# Nanobody variants against Nocardioides acyl-CoA dehydrogenase

The target is an acyl-CoA dehydrogenase from Nocardioides, possibly a single domain of it.

Target sequence: MTALPSPHLLDTLGTAVDARLGADHPDRAFTIKLCAEAIGFSWILSRRMPDGHVGRRARTSAALLLELAFPEMRAGVRHQLSVACEIIATGAHVPLTD

Starting nanobody, numbered sequentially along the chain: QVQLVESGGGLVQAGGSLRLSCAASGSIDSNFYFGWYRQAPGKQRELVAVINRRGLIYYADSVEGRSTISSDNAKNTVYLQLSSLKPEDTAVYYCNAFRVDRYTWDTVEDYWGQGTQVTVSS

The predicted pose of the binder on its target:
Amino acid sequence: MTALPSPHLLDTLGTAVDARLGADHPDRAFTIKLCAEAIGFSWILSRRMPDGHVGRRARTSAALLLELAFPEMRAGVRHQLSVACEIIATGAHVPLTD
Amino acid sequence: QVQLVESGGGLVQAGGSLRLSCAASGSIDSNFYFGWYRQAPGKQRELVAVINRRGLIYYADSVEGRSTISSDNAKNTVYLQLSSLKPEDTAVYYCNAFRVDRYTWDTVEDYWGQGTQVTVSS
Repeated sequence: MTALPSPHLLDTLGTAVDARLGADHPDRAFTIKLCAEAIGFSWILSRRMPDGHVGRRARTSAALLLELAFPEMRAGVRHQLSVACEIIATGAHVPLTD
Repeated sequence: QVQLVESGGGLVQAGGSLRLSCAASGSIDSNFYFGWYRQAPGKQRELVAVINRRGLIYYADSVEGRSTISSDNAKNTVYLQLSSLKPEDTAVYYCNAFRVDRYTWDTVEDYWGQGTQVTVSS
């Protein structure tokens, strides 16, 4: 396990998404993809400009992407997913630096 | 390869506004990020704003609330609207395009424009 997105990122996101949507949810794969993109955006910028905001940027990015893609999803579920992205981005402390 | 041409710089009074444009040409895909950086005399180049092809945006704290980055993906053109300009915003503004490897997130291509001067008078 070495680089982002690592296999662990996608597995970790899958677990977080399943906990909020259910493993059989028809939007599971697309939701994982959006969350991975938000986390990736934040980490790519952190590599170019380390500012200590990797978690917050991942959360705000995920919230935006989820709102655009799933405006009818409950706002609380979008929030929980975006917070999960923040935790994963920060806690990806992350095997990503091996 | 990618070429970037900035435009829209100039002299403006404090409190005013400017819109900078960056026209990109060449082989551009969905793994590209576009950004604006600036460099004032005697200072290091600093990030102003970044946008990706999906529309995710980041602003540096120094310009938050006073700038808007946007893109027209059909024209491969990125814009930076600056408002409430201050003399400390005086700098050469550079357009940047960089491509990342979608799996490693490493920058694999990095392109810069020649810059456009923005001068804010009191």

All structures and binding outcomes here are computer predictions, not measurements.

## 1. Y103F

Y103F leaves predicted affinity about level with the template (the best design so far, here the starting nanobody). In CDR3, Y103 only grazes the target's A3, L4 and P5, and F103 grazes L4. The hydroxyl seems dispensable at so peripheral a site, and the template stays.

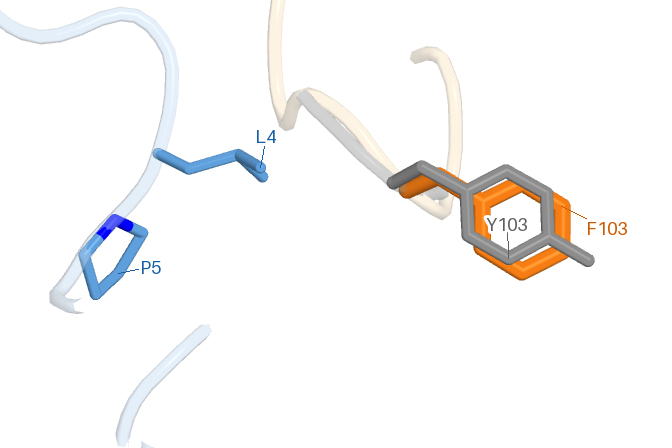
Y103F near target L4 and P5, with the old side chain gray, the new one orange and target residues blue. The close-ups each come from a single predicted structure, whose polar contacts are dashed; the text goes by what most predictions agree on, which may be fewer bonds.

## 2. Y33T, R54K

With Y33T in CDR1 and R54K in CDR2, the variant ranks about the same and is not adopted. T33 gives up the tyrosine's contacts with target F41 and I44. K54 trades a salt bridge to target E37 and contact with L65 for contact with M1. New contacts from binder V50, F98 and R102 may compensate.

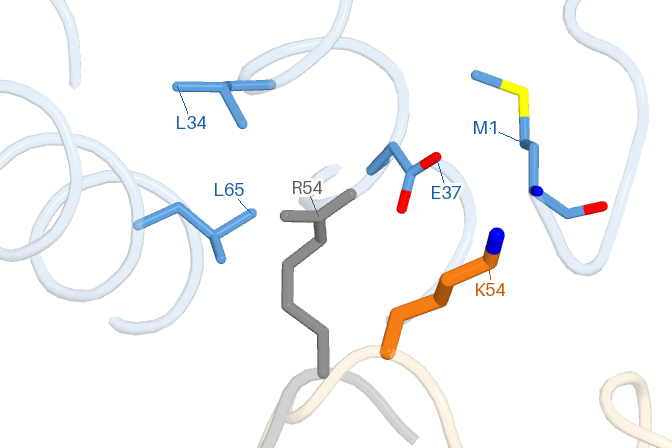
R54K with target M1, L34, E37 and L65.

## 3. F98Y

F98Y, in CDR3, is predicted to weaken binding severely. The template's F98 lies against target I44 and R48, but the variant cannot be placed reliably, so its contacts are unknown. There may be no room or polar partner for the added hydroxyl. F98 stays.

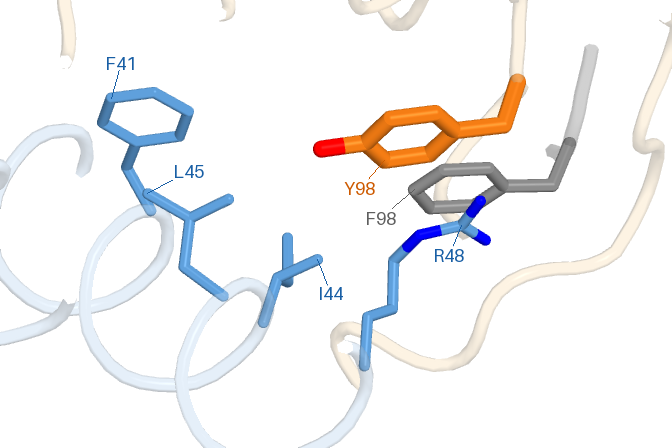
F98Y with target F41, I44, L45 and R48.

## 4. R54D

R54D ranks far worse and is dropped. Binder R54 pairs with target E37 and touches L65, whereas the variant has no dependable binding geometry. Repulsion between the new carboxylate and E37 is a plausible cause.

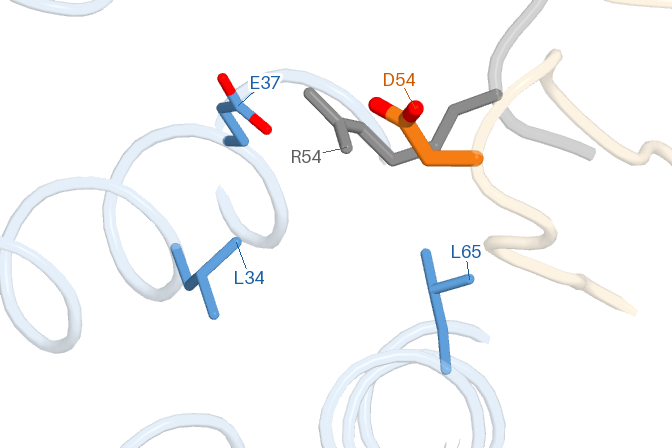
R54D with target L34, E37 and L65.

## 5. N52A, Y58Q, R102K

Combining N52A and Y58Q in CDR2 with R102K in CDR3 lowers predicted affinity. A52 no longer holds contact with target F41. Q58 still meets target F41, L45 and R57, but hydrogen-bonds to S61 in place of D51, while position 102 remains marginal. Lost cover over F41 may contribute, though no mutation is isolated. None is kept.

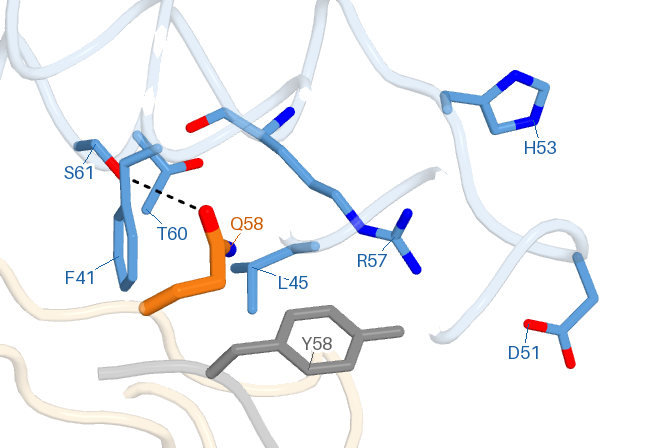
Y58Q with target F41, L45, D51, H53, R57 and S61.

## 6. L56N, I57V

The predicted effect of L56N with I57V, both in CDR2, is negative. Binder L56 rests against target F41, S61 and L65; N56 keeps F41 and L65 but brings a polar amide to a largely hydrophobic patch. That mismatch is the likelier cause, since position 57 makes only faint contact before and after. The template stands.

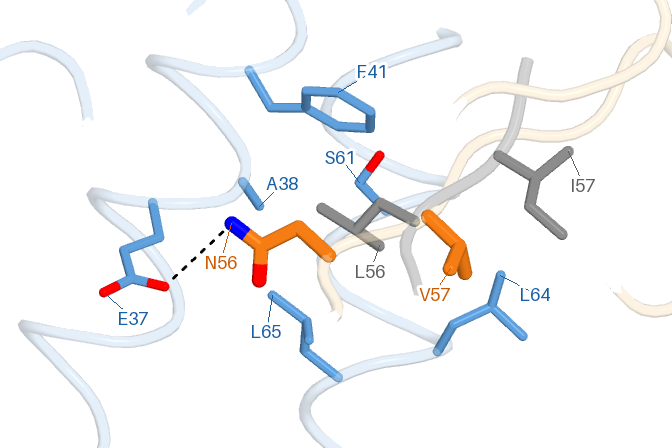
L56N and I57V with target F41, S61, L64 and L65.

## 7. L56M

L56M makes little difference to predicted binding. Of the leucine's target partners, M56 retains only F41, and binder Y103 gains contact with target L4. A flexible nonpolar chain appears tolerable here, but L56 is retained.

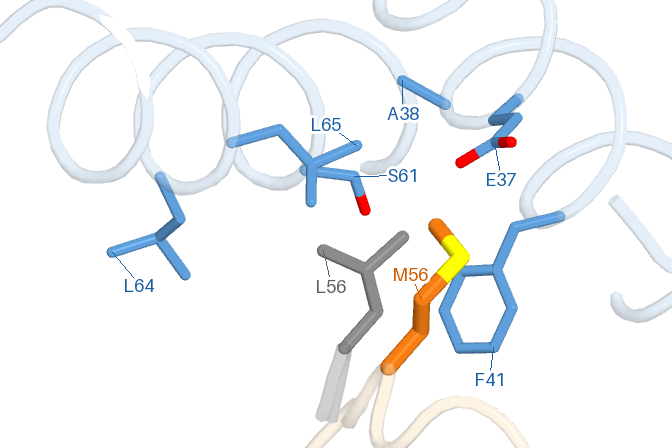
L56M with target F41, S61 and L65.

## 8. L56F, R102K

The variant carrying L56F and R102K is inferior by the score and is set aside. F56 reaches target E37 as well as F41 and L65, while K102 stays at the fringe. Binder N52, R54 and Y58 each lose an interaction, suggesting that the larger ring unsettles its CDR2 neighbours, although R102K may contribute.

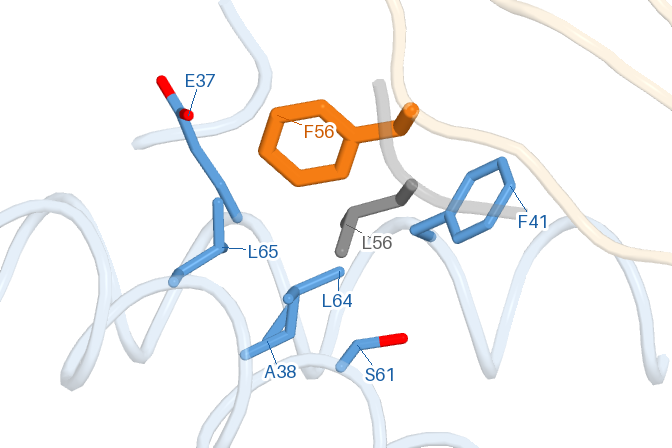
L56F with target E37, F41, S61 and L65.

## 9. R54F, V100S, W105F

R54F, V100S and W105F together are predicted to be roughly neutral. F54 merely brushes target E37, without the salt bridge, and S100 keeps the valine's contact with target I44. In CDR3, W105 spans target L4, P5, L9, I39, G40, W43 and I44, whereas F105 covers just W43, I44 and R47. The contacts do not explain why these losses cost so little. The template is unchanged.

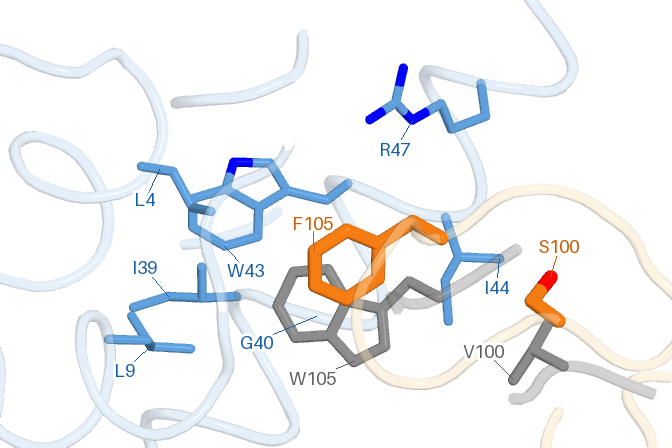
W105F and V100S with target L4, L9, W43, I44 and R47.

## 10. R54Y, Y103W, W105V

Predicted affinity is lower with R54Y, Y103W and W105V. Y54 touches target E37 without pairing charges, and W103 remains peripheral. V105 reaches only target I44 and R47, losing W43, which phenylalanine preserved. Valine may be too small for this site, but the mutations are not separated, and all are discarded.

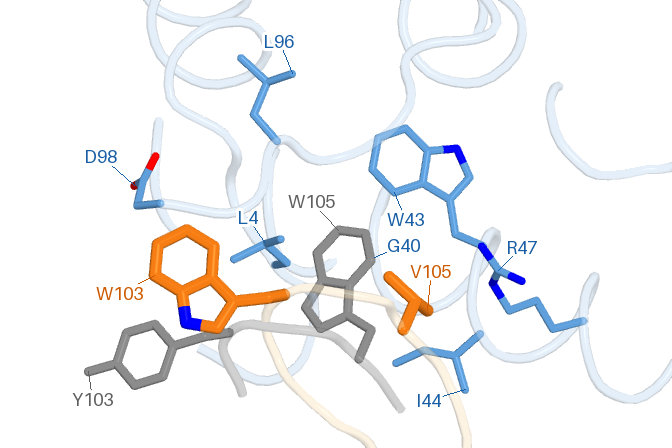
W105V and Y103W with target L4, W43, I44 and R47.

## 11. Y58T, Y103H

Y58T with Y103H is predicted to strengthen binding, and the variant becomes the template. T58 keeps the contacts with target F41, L45 and R57, and hydrogen-bonds to R57 instead of D51. H103 is as marginal as the tyrosine was.

Elsewhere, binder Y33 gains target L45, and framework residues Y37 and D61 hydrogen-bond to target R48 and H53, respectively. The smaller residue at 58 may let the framework settle closer, though neither mutation is tested alone.

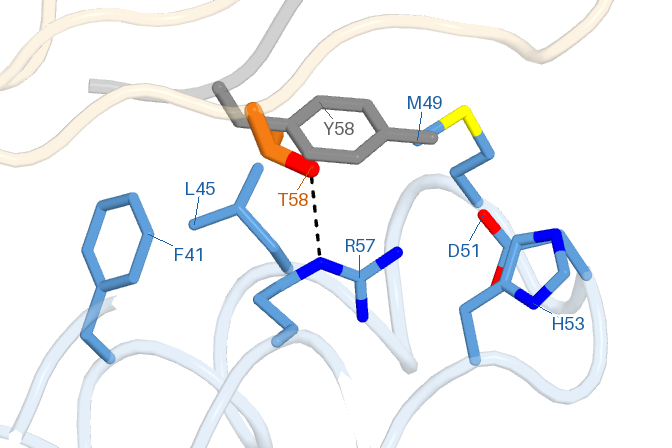
Y58T with target F41, L45, D51 and R57.

## 12. D110E

D110E, in CDR3, ranks better and is carried forward. Both acids form a salt bridge with target R48, and binder N96 loses its hydrogen bond to that arginine. The contacts show no obvious gain, but glutamate's extra methylene may allow better salt-bridge geometry.

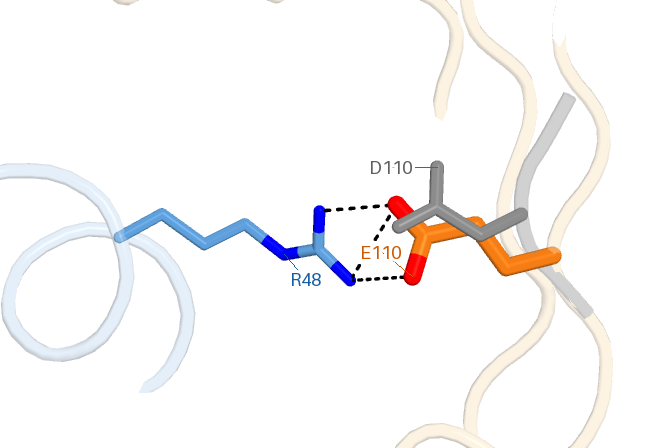
D110E with target R48.

## 13. R54D

On the updated template, R54D has a negative predicted effect. The salt bridge to target E37 gives way to like charges in close proximity, supporting the repulsion suggested in variant 4. Binder R102 now pairs with E37, which may soften the loss. R54 stays.

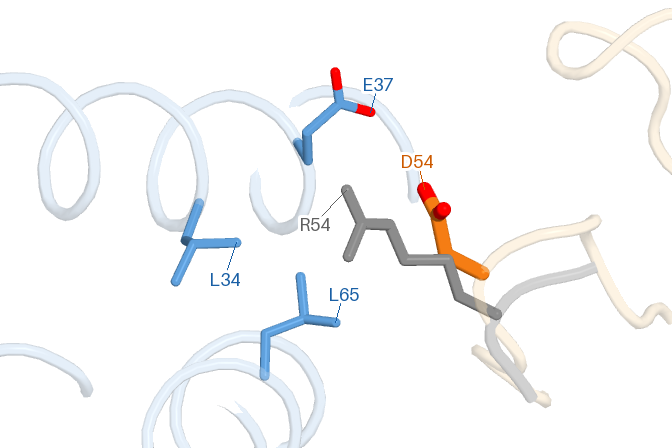
R54D with target L34, E37 and L65.

## 14. D106T

D106T, in CDR3, leaves the ranking essentially unchanged. D106 forms a salt bridge with target R47 in the starting design, but in this template it only skims T2 and R47. T106 similarly skims I44 and R47, so the charge appears to add little. The mutation is not adopted here.

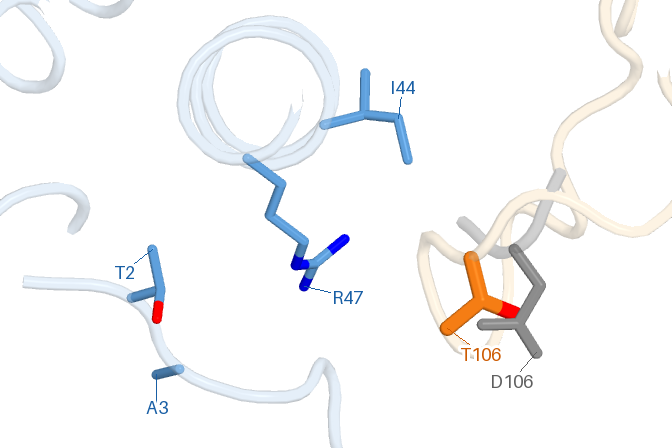
D106T with target T2, I44 and R47.

## 15. N52I, H103K

N52I with H103K gives much lower predicted affinity, and both are dropped. I52 meets target F41 as asparagine does, and K103 gains a backbone hydrogen bond to target S6. However, binder Y33 loses target I44 and L45, and binder R54 loses its salt bridge. The branched isoleucine may displace its neighbours, or K103 may shift CDR3.

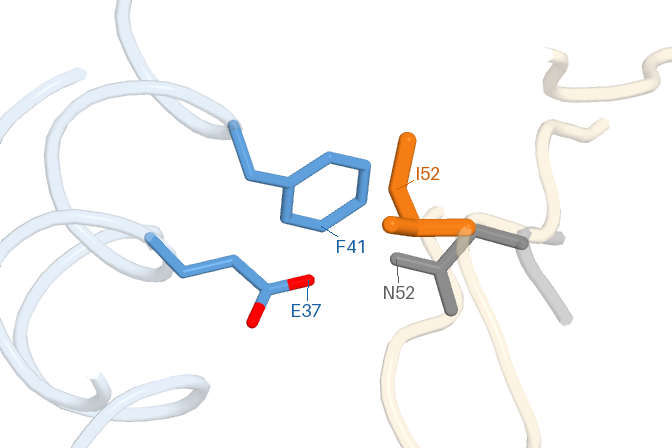
N52I with target E37 and F41.

## 16. R54L, N96I, D106T

R54L, N96I and D106T together are predicted to strengthen binding greatly, and all enter the template. L54 lies against target E37 and L65, while binder R102 takes over the salt bridge to E37. In CDR3, I96 only grazes target R48, as N96 does in the preceding template, and T106 is again marginal.

Leucine may suit the nonpolar surface at L65 while leaving the acid to R102. Since D106T alone is neutral, R54L and N96I are the likelier contributors, but their shares are unknown.

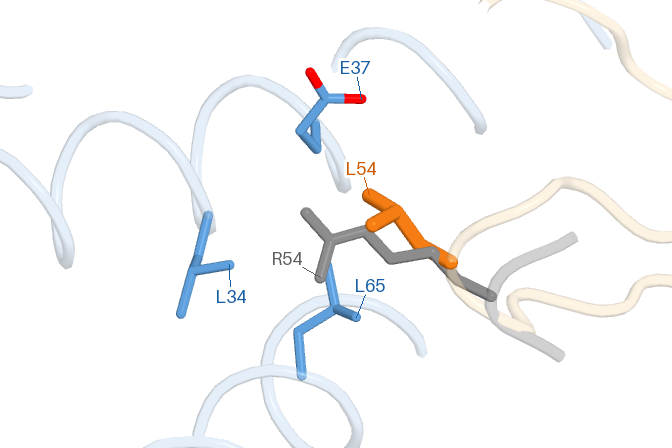
R54L with target L34, E37 and L65.

## 17. L56F, W105Y

The variant with L56F and W105Y is far inferior by the score. F56 adds target E37 and A38 to the leucine's contacts, but binder L54 loses target L65. W105 in this template meets target E37, G40 and W43 and has a backbone hydrogen bond to R47; Y105 meets only G40 and I44. Binder F98 also loses target I44. Crowding in CDR2 and a poorer fit at 105 could both matter, and neither mutation is kept.

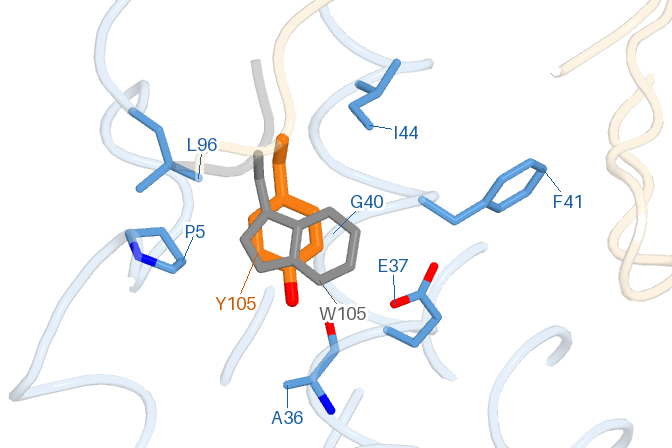
W105Y with target E37, G40 and I44.

## 18. T58R

T58R is predicted to weaken binding. R58 keeps the contacts with target F41, L45 and M49 and gains a salt bridge to D51. However, it puts positive charge beside target R57, to which threonine hydrogen-bonds, and binder D61 loses its bond to target H53. Repulsion and bulk probably outweigh the new ion pair, so T58 stays.

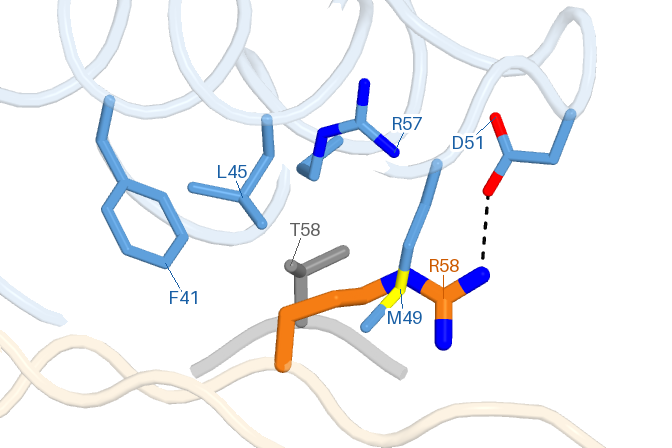
T58R with target F41, L45, M49, D51 and R57.

## The final design and what the target favors

The best design is variant 16, which carries R54L, Y58T, N96I, Y103H, D106T and D110E. It ranks far better than the start, and its interface is predicted with confidence.

Final sequence: QVQLVESGGGLVQAGGSLRLSCAASGSIDSNFYFGWYRQAPGKQRELVAVINRLGLITYADSVEGRSTISSDNAKNTVYLQLSSLKPEDTAVYYCIAFRVDRHTWTTVEEYWGQGTQVTVSS

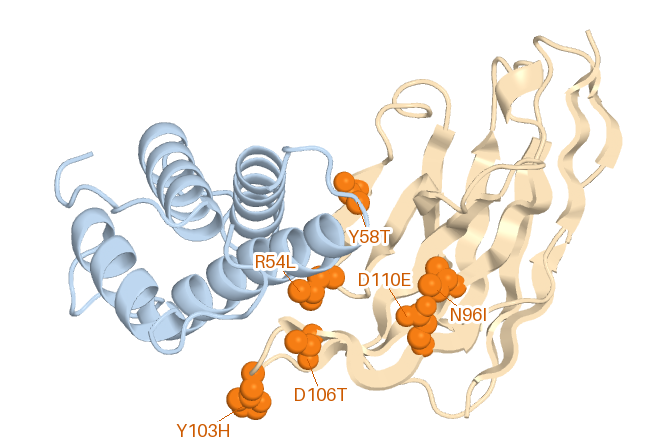
The final complex, with the target pale blue, the binder pale orange and side chains that differ from the start as orange spheres.

The predictions favor nonpolar cover over target F41, I44, L45 and L65. On the binder, that means phenylalanine at 98 and a medium aliphatic residue at 56, supported by Y33, V50 and V100. Leucine at 54, asparagine at 52 and a small hydrogen-bonding threonine at 58 complete the best CDR2. At 105, tryptophan or possibly phenylalanine maintains contact with target W43.

Around this core, target R48 is best served by glutamate at binder 110, alongside hydrogen bonds from Y37 and T107. Target E37 pairs with a binder arginine, which can come from 102 instead of 54. Binder 103 and 106 make little contact and tolerate some change.

The predictions argue most directly against tyrosine at binder 98, aspartate at 54 and arginine at 58. From combined mutations only, they also disfavor asparagine or phenylalanine at 56, alanine or isoleucine at 52, and valine or tyrosine at 105.